A nanobody against the bacterial UPF0231 protein VP2494

The starting design was a nanobody of 124 residues, lying across strands, loops and a helical stretch of its target, the UPF0231 protein VP2494. The structures and binding effects that follow may be plausible, but all were computed and none measured.

The target sequence: MEFEFIRNTLMGEYYVKCSMGHEIVGRWLQEEIGKDPTMIAQVEALIDKAFSLPSQEHTLTGTEISLMIQGDEVLVQENALSHDYDVEMESEFDFYDAESTASCGIEDFVALIEQWKDFLNI

The starting nanobody: QVQLVESGGGLVQAGDSLRLACAASGIISFILAMGWFRQAPGKEREYIARIETLGDKTYYADSVKGRYTISRDNAKNTAYLQMNSLKPEDTANYYCAARVIYEVGGVRDEDVYWGQGTQVTVSS

A model of the two together, with the target as the first chain:
């Protein structure tokens, strides 16, 4: 997983861009966490719990995008999937795509959070 | 690389309850969702229930809503289908399916896996 942080100093805005297949991780970081120190601390506490209790599911529920850590795996997923439940049977399982769901290793995820904090000077 | 095995099917009387289990095994990083489908004789396969791992969100077809409950046990990589107030029209072969993320040789991938089915017969 690769990522880039972009600052618009004129507008006071920032953008998070993640590599192909991880776009929702970038959306999650930008839209659910942002630069809020309380939210960043909750993510770090979740990472610490995941290291302490690797067999358990550790979830941070967002307003639109949620995070789960189990073992050394991190899942980021939209709360409301984009597909209508009226579609064909096979398509009930095709609603998971790179725009709505992504996973990465916990080491890559920790690096993302550390570099985000560095980008924000915190 | 992932195998699903259904169990708990059998012959029951109308009004009885039955619990199906679907156990997933193999190389599994995450199970994104597990679901149940059924196929009655002479009919097309019907989607009946799904549970999503993140948030334990559940979805039910109208034909079973209020009578069937899907649940999961993450420690066992298993989904359960509790079927109550069974009717003769619930007679079918019940299939489990799962959408799974797995890693092989450092490459993450995802796919849908199907079980072999378990027969449920409801006599009047």
């Amino acid at each position: 997983m690769e990522f880039e942080f972009i600052r618009n100093t004129l507008m006071g805005e920032y953008y998070v861009k993640c590599s192909m297949g991880h776009e929702i991780v970038g959306r999650w970081l930008q839209e659910e966490i942002g630069k809020d120190p309380t939210m960043i601390a909750q993510v770090e506490a979740l990472i610490d719990k995941a290291f302490s209790l690797p067999s358990q599911e550790h979830t941070l529920t967002g307003t639109e995008i949620s995070l789960m850590i189990q073992g050394d795996e991190v899942l980021v997923q939209e709360n409301a999937l984009s597909h209508d439940y009226d579609v064909e049977m096979e398509s009930e399982f095709d609603f998971y795509d790179a725009e709505s769901t992504a996973s990465c290793g916990i080491e890559d995820f920790v690096a993302l959070i550390e570099q985000w904090k560095d980008f924000l000077n915190i | 690389q992932v195998q699903l095995v259904e169990s708990g099917g059998g012959l029951v009387q109308a009004g009885d309850s039955l619990r199906l289990a679907c156990a997933a095994s193999g190389i599994i990083s995450f199970i994104l969702a597990m679901g149940w489908f059924r196929q009655a004789p002479g009919k097309e396969r019907e989607y009946i229930a799904r549970i999503e791992t993140l948030g334990d969100k559940t979805y039910y077809a109208d034909s079973v809503k209020g009578r069937y409950t899907i649940s999961r046990d993450n420690a066992k990589n298993t989904a359960y289908l509790q079927m109550n107030s069974l009717k003769p029209e619930d007679t079918a072969n019940y299939y489990c399916a799962a959408r799974v993320i797995y890693e092989v040789g450092g490459v993450r991938d995802e796919d849908v896996y199907w079980g072999q089915g378990t027969q449920v017969t409801v006599s009047s």

Numbering runs sequentially along each chain, with no antibody scheme. The nanobody's CDR1 and CDR2 rested on strands bearing the target's M68 and L75. Its framework and CDR3 covered the target's M89, E92, F93 and Y96, while binder arginines paired with the target's E57, E73, E92 and D94. Each candidate was made from the running best, initially this design, and compared with it.

We begin with S29->E/L32->F in CDR1, whose predicted binding was far weaker than that of the starting design. Binder S29 had lain against the target's E73, and L32 against its L75, Y96 and T101. The variant could not be placed with confidence. Charge repulsion at 29 or crowding by the ring at 32 could be responsible.

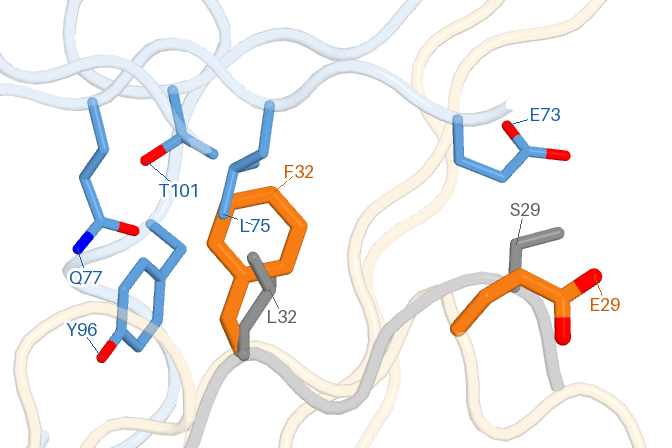
S29->E/L32->F laid onto the earlier pose near target E73, L75 and Y96, with old side chains gray, new ones orange and target residues blue. Dashes in these pictures mark polar contacts in a single prediction; some don't hold up in repeat predictions, and the text doesn't count them.

G35->S/R50->Y/E103->T, spread over all three CDRs, was a large loss for predicted binding. Binder G35 had grazed the target's F93, R50 had formed a salt bridge with its E92, and E103 had sat near its like-charged E73. No reliable pose emerged, so any benefit from easing that repulsion was hidden.

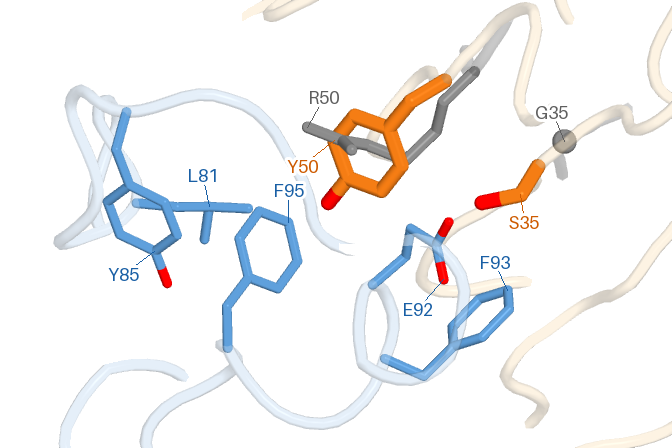
G35->S and R50->Y near target E92, F93 and F95.

The verdict on G55->L in CDR2 was a predicted improvement. The glycine had made no lasting contact, whereas leucine packed against the target's T61 and N79. Although neighboring contacts shifted too, the likely gain was a nonpolar side chain covering unused surface. This became the running best.

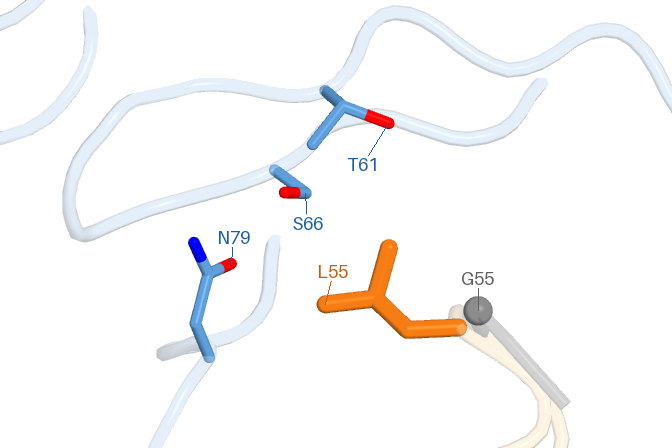
G55->L with target T61, S66 and N79.

Next came F30->S/L54->D, with computed binding far weaker than that of the running best. Binder F30 in CDR1 had spread over the target's M68, E73, V74, L75 and S103, and L54 in CDR2 over its S66, M68 and Q77. With both made small and polar, the pose became uncertain, probably because this largely hydrophobic patch lost its cover.

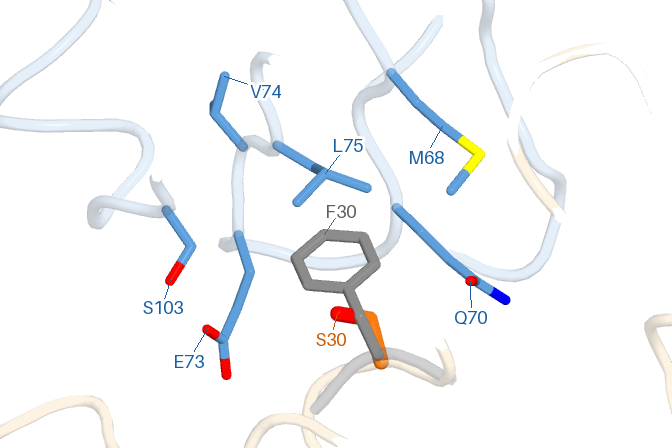
F30->S laid onto the earlier pose beside target M68, V74 and L75.

R50->I/K57->N/R99->L, in CDR2 and CDR3, was a loss for predicted binding. Binder I50 still touched the target's F93 but could not pair with its E92. N57 gave up a hydrogen bond to the backbone of the target's N79, and L99 kept the aromatic packing but lost the bond to the F93 backbone. Removing positive charges opposite an acidic target plausibly hurt, though no single substitution can be blamed.

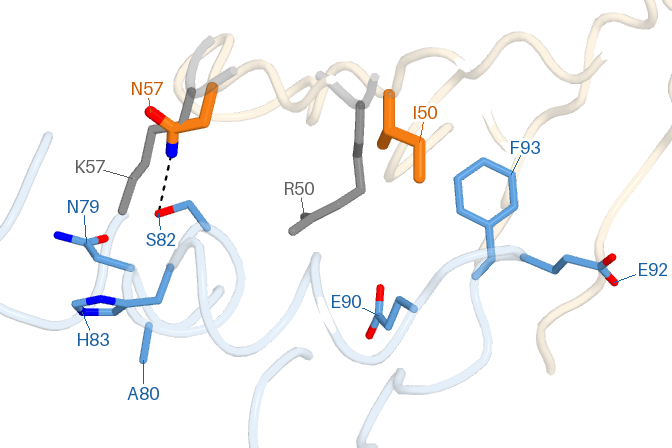
R50->I and K57->N near target N79, E92 and F93.

For R50->Y/A98->R, the prediction was a setback. The tyrosine in CDR2 traded the salt bridge with the target's E92 for a hydrogen bond to its H83 and packing on H83 and F95. In CDR3, arginine at 98 only brushed the target's F93, as alanine had. A long, charged side chain had thus been added without finding a partner.

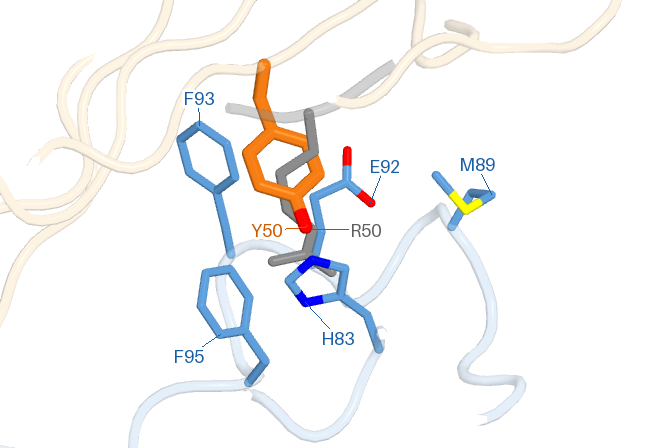
R50->Y with target H83, E92 and F95.

With R50->L/L54->T, both in CDR2, modelled binding fell far below that of the running best, and no dependable pose remained. Leucine could not reproduce the arginine's pairing with the target's E92, and threonine offered less nonpolar surface to its M68. Either change could have mattered.

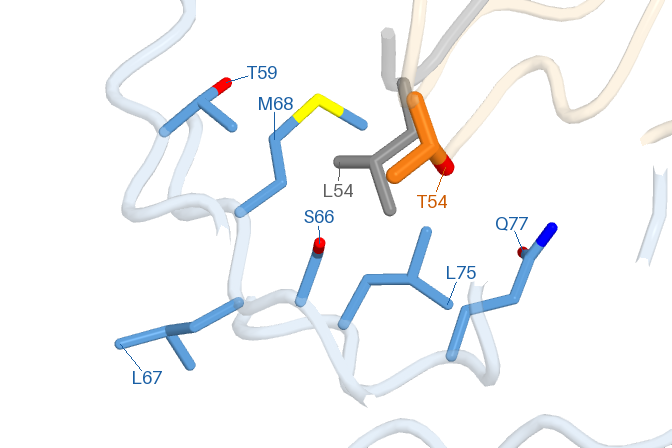
L54->T near target S66, M68 and L75.

A33->V/R99->K was a gain for predicted binding and was carried forward. In CDR1, valine reached both F93 and Y96 of the target, where alanine had touched only F93. In CDR3, lysine kept the packing on both rings and bonded to the backbone of Y96 instead of F93. Binder E52 also gained a hydrogen bond to the target's Y96. A closer fit around these aromatics may explain the result, which came even though binder R50 lost its salt bridge.

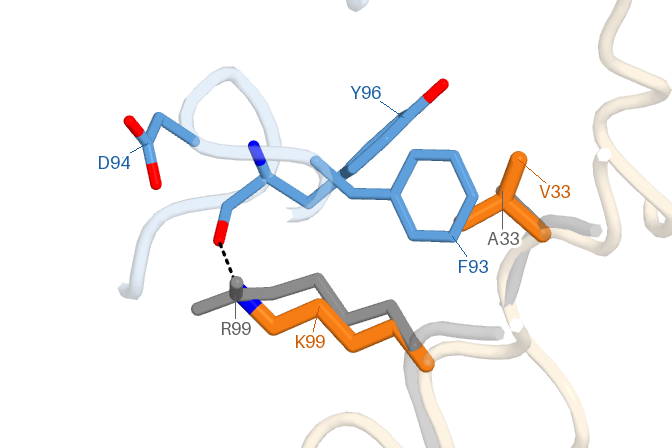
A33->V/R99->K beside target F93, D94 and Y96.

The computed outcome for E52->F/R108->Y was a large setback. Binder E52 in CDR2 had touched the target's L81 and bonded to its Y96, while R108 in CDR3 had paired with its E73 and lain along S103 and C104. The variant had no trustworthy pose. The new rings presumably could not replace those polar interactions.

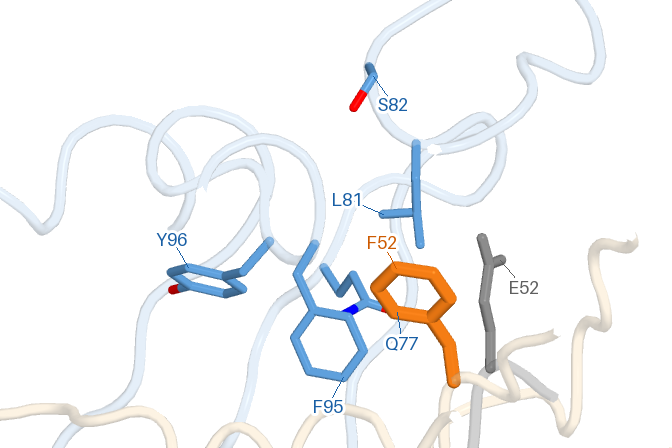
E52->F near target L81, F95 and Y96.

Then came L32->V/R50->Q/R108->Y, predicted to bind far more weakly than the running best, with its placement unresolved. The substitutions shortened a CDR1 side chain resting on the target's L75 and T101, replaced the arginine now bonded to its S82 and Y96, and removed the salt bridge to its E73. R108->Y had now appeared in two heavy losses, which is suggestive, but it never appeared alone.

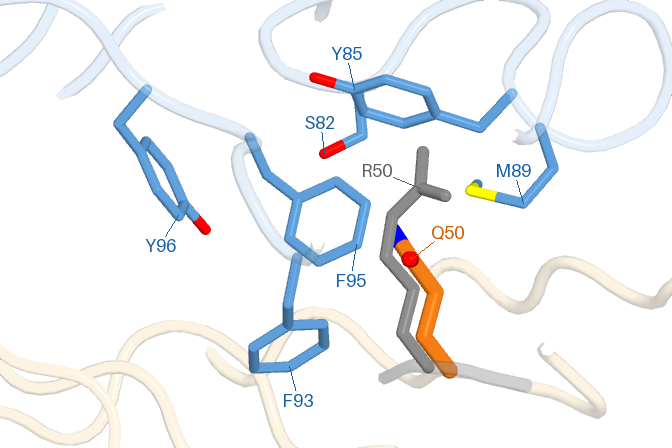
R50->Q near target S82, F93 and Y96.

S29->L was neutral for predicted binding. Leucine in CDR1 lay against the target's E73 just as serine had, so the extra bulk found no new partner. The running best stayed as it was.

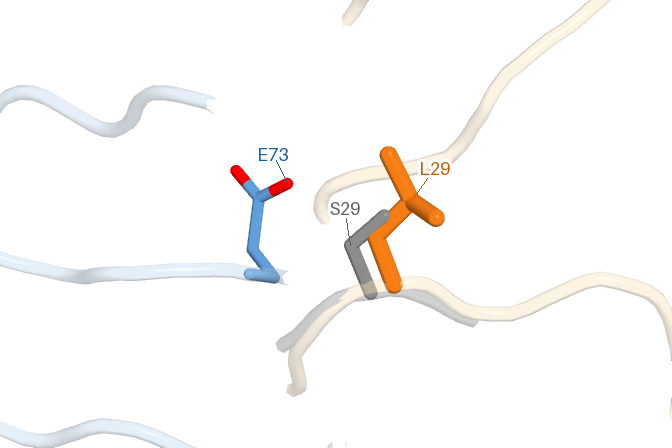
S29->L beside target E73.

The result for S29->L/T53->V/E103->R was a predicted improvement, and all three were kept. Binder L29 still rested on the target's E73, and V53 in CDR2 only skimmed its E57 and M68. At 103 in CDR3, a glutamate close to the target's E73 became an arginine forming a salt bridge with it. Turning repulsion into attraction is the likeliest explanation, since S29->L alone had been neutral, but the valine's share is unknown.

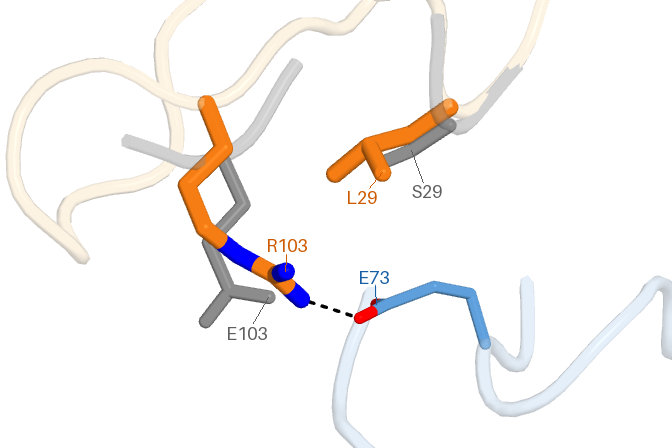
S29->L and E103->R around target E73.

For L54->Y/R103->V, expected binding was far weaker than that of the running best. The tyrosine still touched the target's M68 and L75 but exchanged S66 for E57, while valine at 103 lost the salt bridge and had no stable partner. Binder L32 and L55 also lost packing. The bulky ring may have disturbed its neighbors, compounding the missing charge.

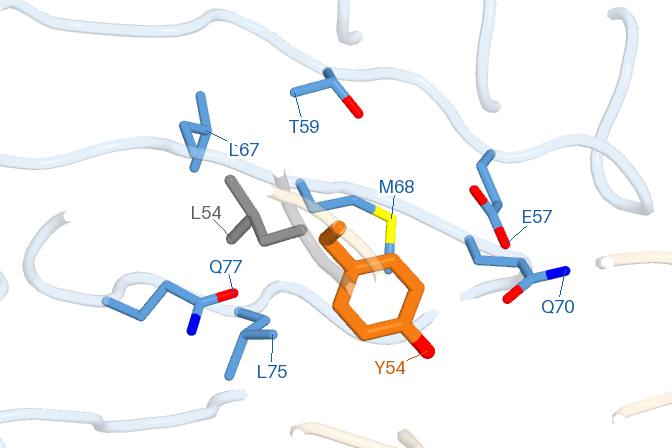
L54->Y among target E57, M68 and L75.

L54->Q on its own was a large loss for predicted binding. Glutamine still touched the target's S66 and M68, and even added a hydrogen bond to the S66 backbone, but it no longer packed on L75. Apparently that bond could not pay for putting a polar amide into a hydrophobic site.

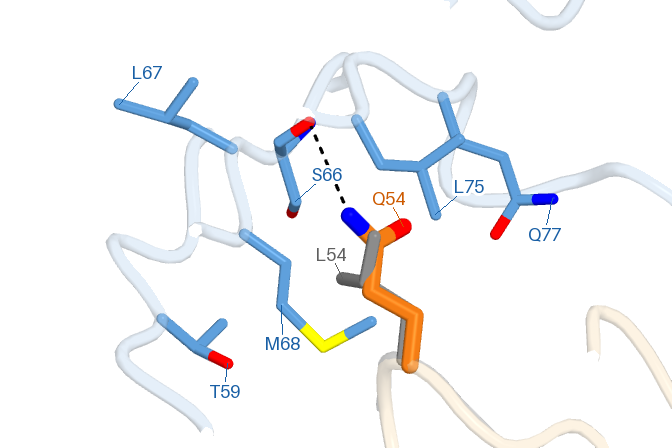
L54->Q with target S66, M68 and L75.

In the computed comparison, L54->I was a neutral change. Isoleucine kept leucine's partners and added the target's L67 and Q77, while binder K57 lost its bond to the target's N79 backbone. The site seemed to accept either aliphatic shape, and the running best was unchanged.

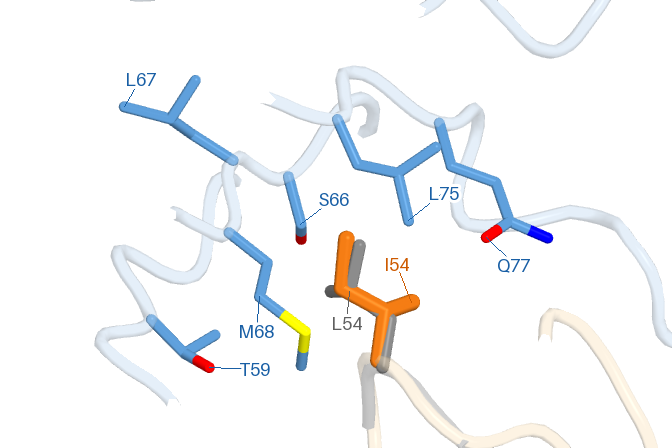
L54->I among target S66, L67, M68, L75 and Q77.

With L54->I/E110->L, predicted binding was stronger than that of the running best, and the pair was adopted. Isoleucine made the same contacts as in the previous candidate. In CDR3, glutamate at 110 had scarcely reached the target's Y96, whereas leucine packed against its D97. Because L54->I alone was neutral, the gain points to E110->L, which probably helped by adding packing and removing a negative charge near an aspartate.

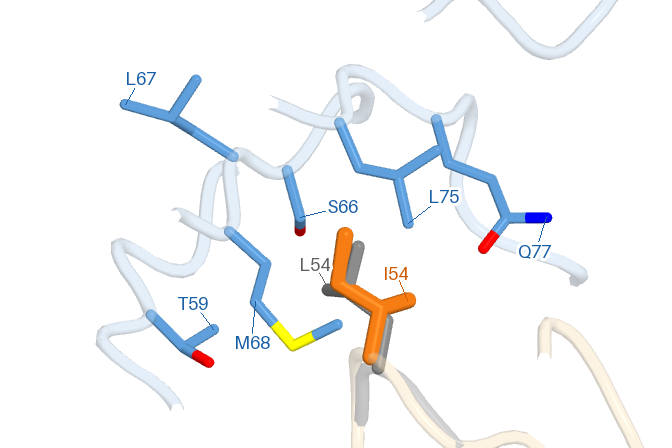
L54->I against target L67, M68 and L75.

F30->A/E52->L was a large loss for modelled binding. Of the phenylalanine's broad footprint on the target's strands, alanine kept only L75. Leucine at 52 left the target's Y96 and merely grazed its A80, and binder V33 and R50 lost hold of Y96 too. Both the strand patch and the aromatic patch were thus uncovered, and either could account for the drop.

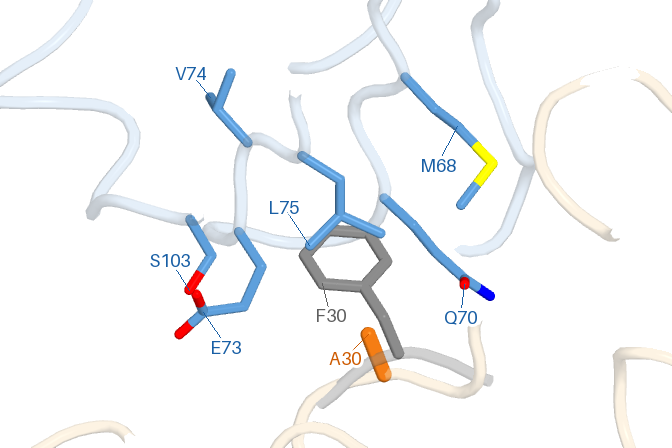
F30->A near target M68, V74 and L75.

For G35->A in CDR1, the prediction was a neutral change. Alanine, like glycine, hardly reached the target's F93. Binder Y47 and R50 lost some contacts, including the R50 bond to the target's Y96, and the contacts do not explain why this cost nothing. The glycine was retained.

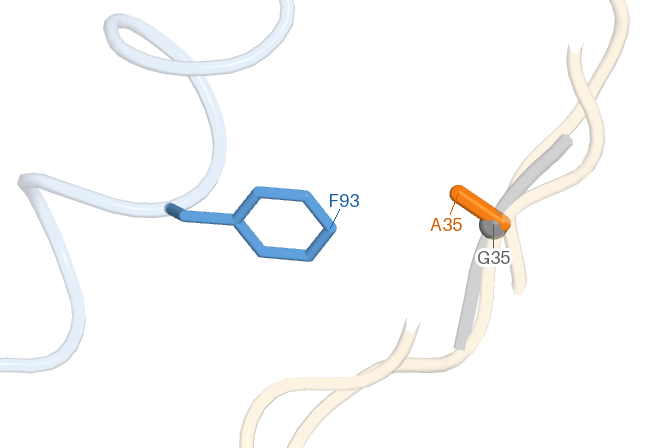
G35->A beside target F93.

The overall best therefore carried S29->L/A33->V/T53->V/L54->I/G55->L/R99->K/E103->R/E110->L. It was predicted to bind far better than the starting design, with a confidently modelled interface.

Its sequence: QVQLVESGGGLVQAGDSLRLACAASGIILFILVMGWFRQAPGKEREYIARIEVILDKTYYADSVKGRYTISRDNAKNTAYLQMNSLKPEDTANYYCAAKVIYRVGGVRDLDVYWGQGTQVTVSS

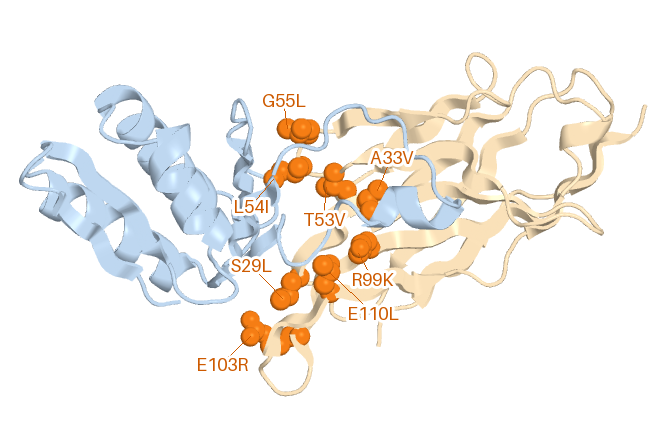
The final complex, with the target pale blue, the binder pale orange and side chains that differ from the start as orange spheres.

So what does this target want? On its strands around M68 and L75, the predictions favor hydrophobic cover: phenylalanine at binder position 30, leucine at 32, and leucine or isoleucine at 54. The evidence is cleanest at 54, since 30 and 32 changed only alongside other substitutions. Leucines at 55 and 110 extend the packing to the target's T61 and N79, and to its D97.

Around the target's F93 and Y96, the predictions favor a close fit from binder V33 and K99, with R50 and E52 alongside and framework F37 covering the target's M89 and F93. Opposite the target's E73, they favor positive charge, supplied by arginines at 103 and 108.

They argue against a polar side chain at 54, shrinking F30, and acidic residues facing the target's E73 or D97. Replacing binder R50, E52 or R108 also looks risky, though each was replaced only in combination. Added contacts did not by themselves improve predicted binding, so the chemistry of each side chain should suit the surface it meets.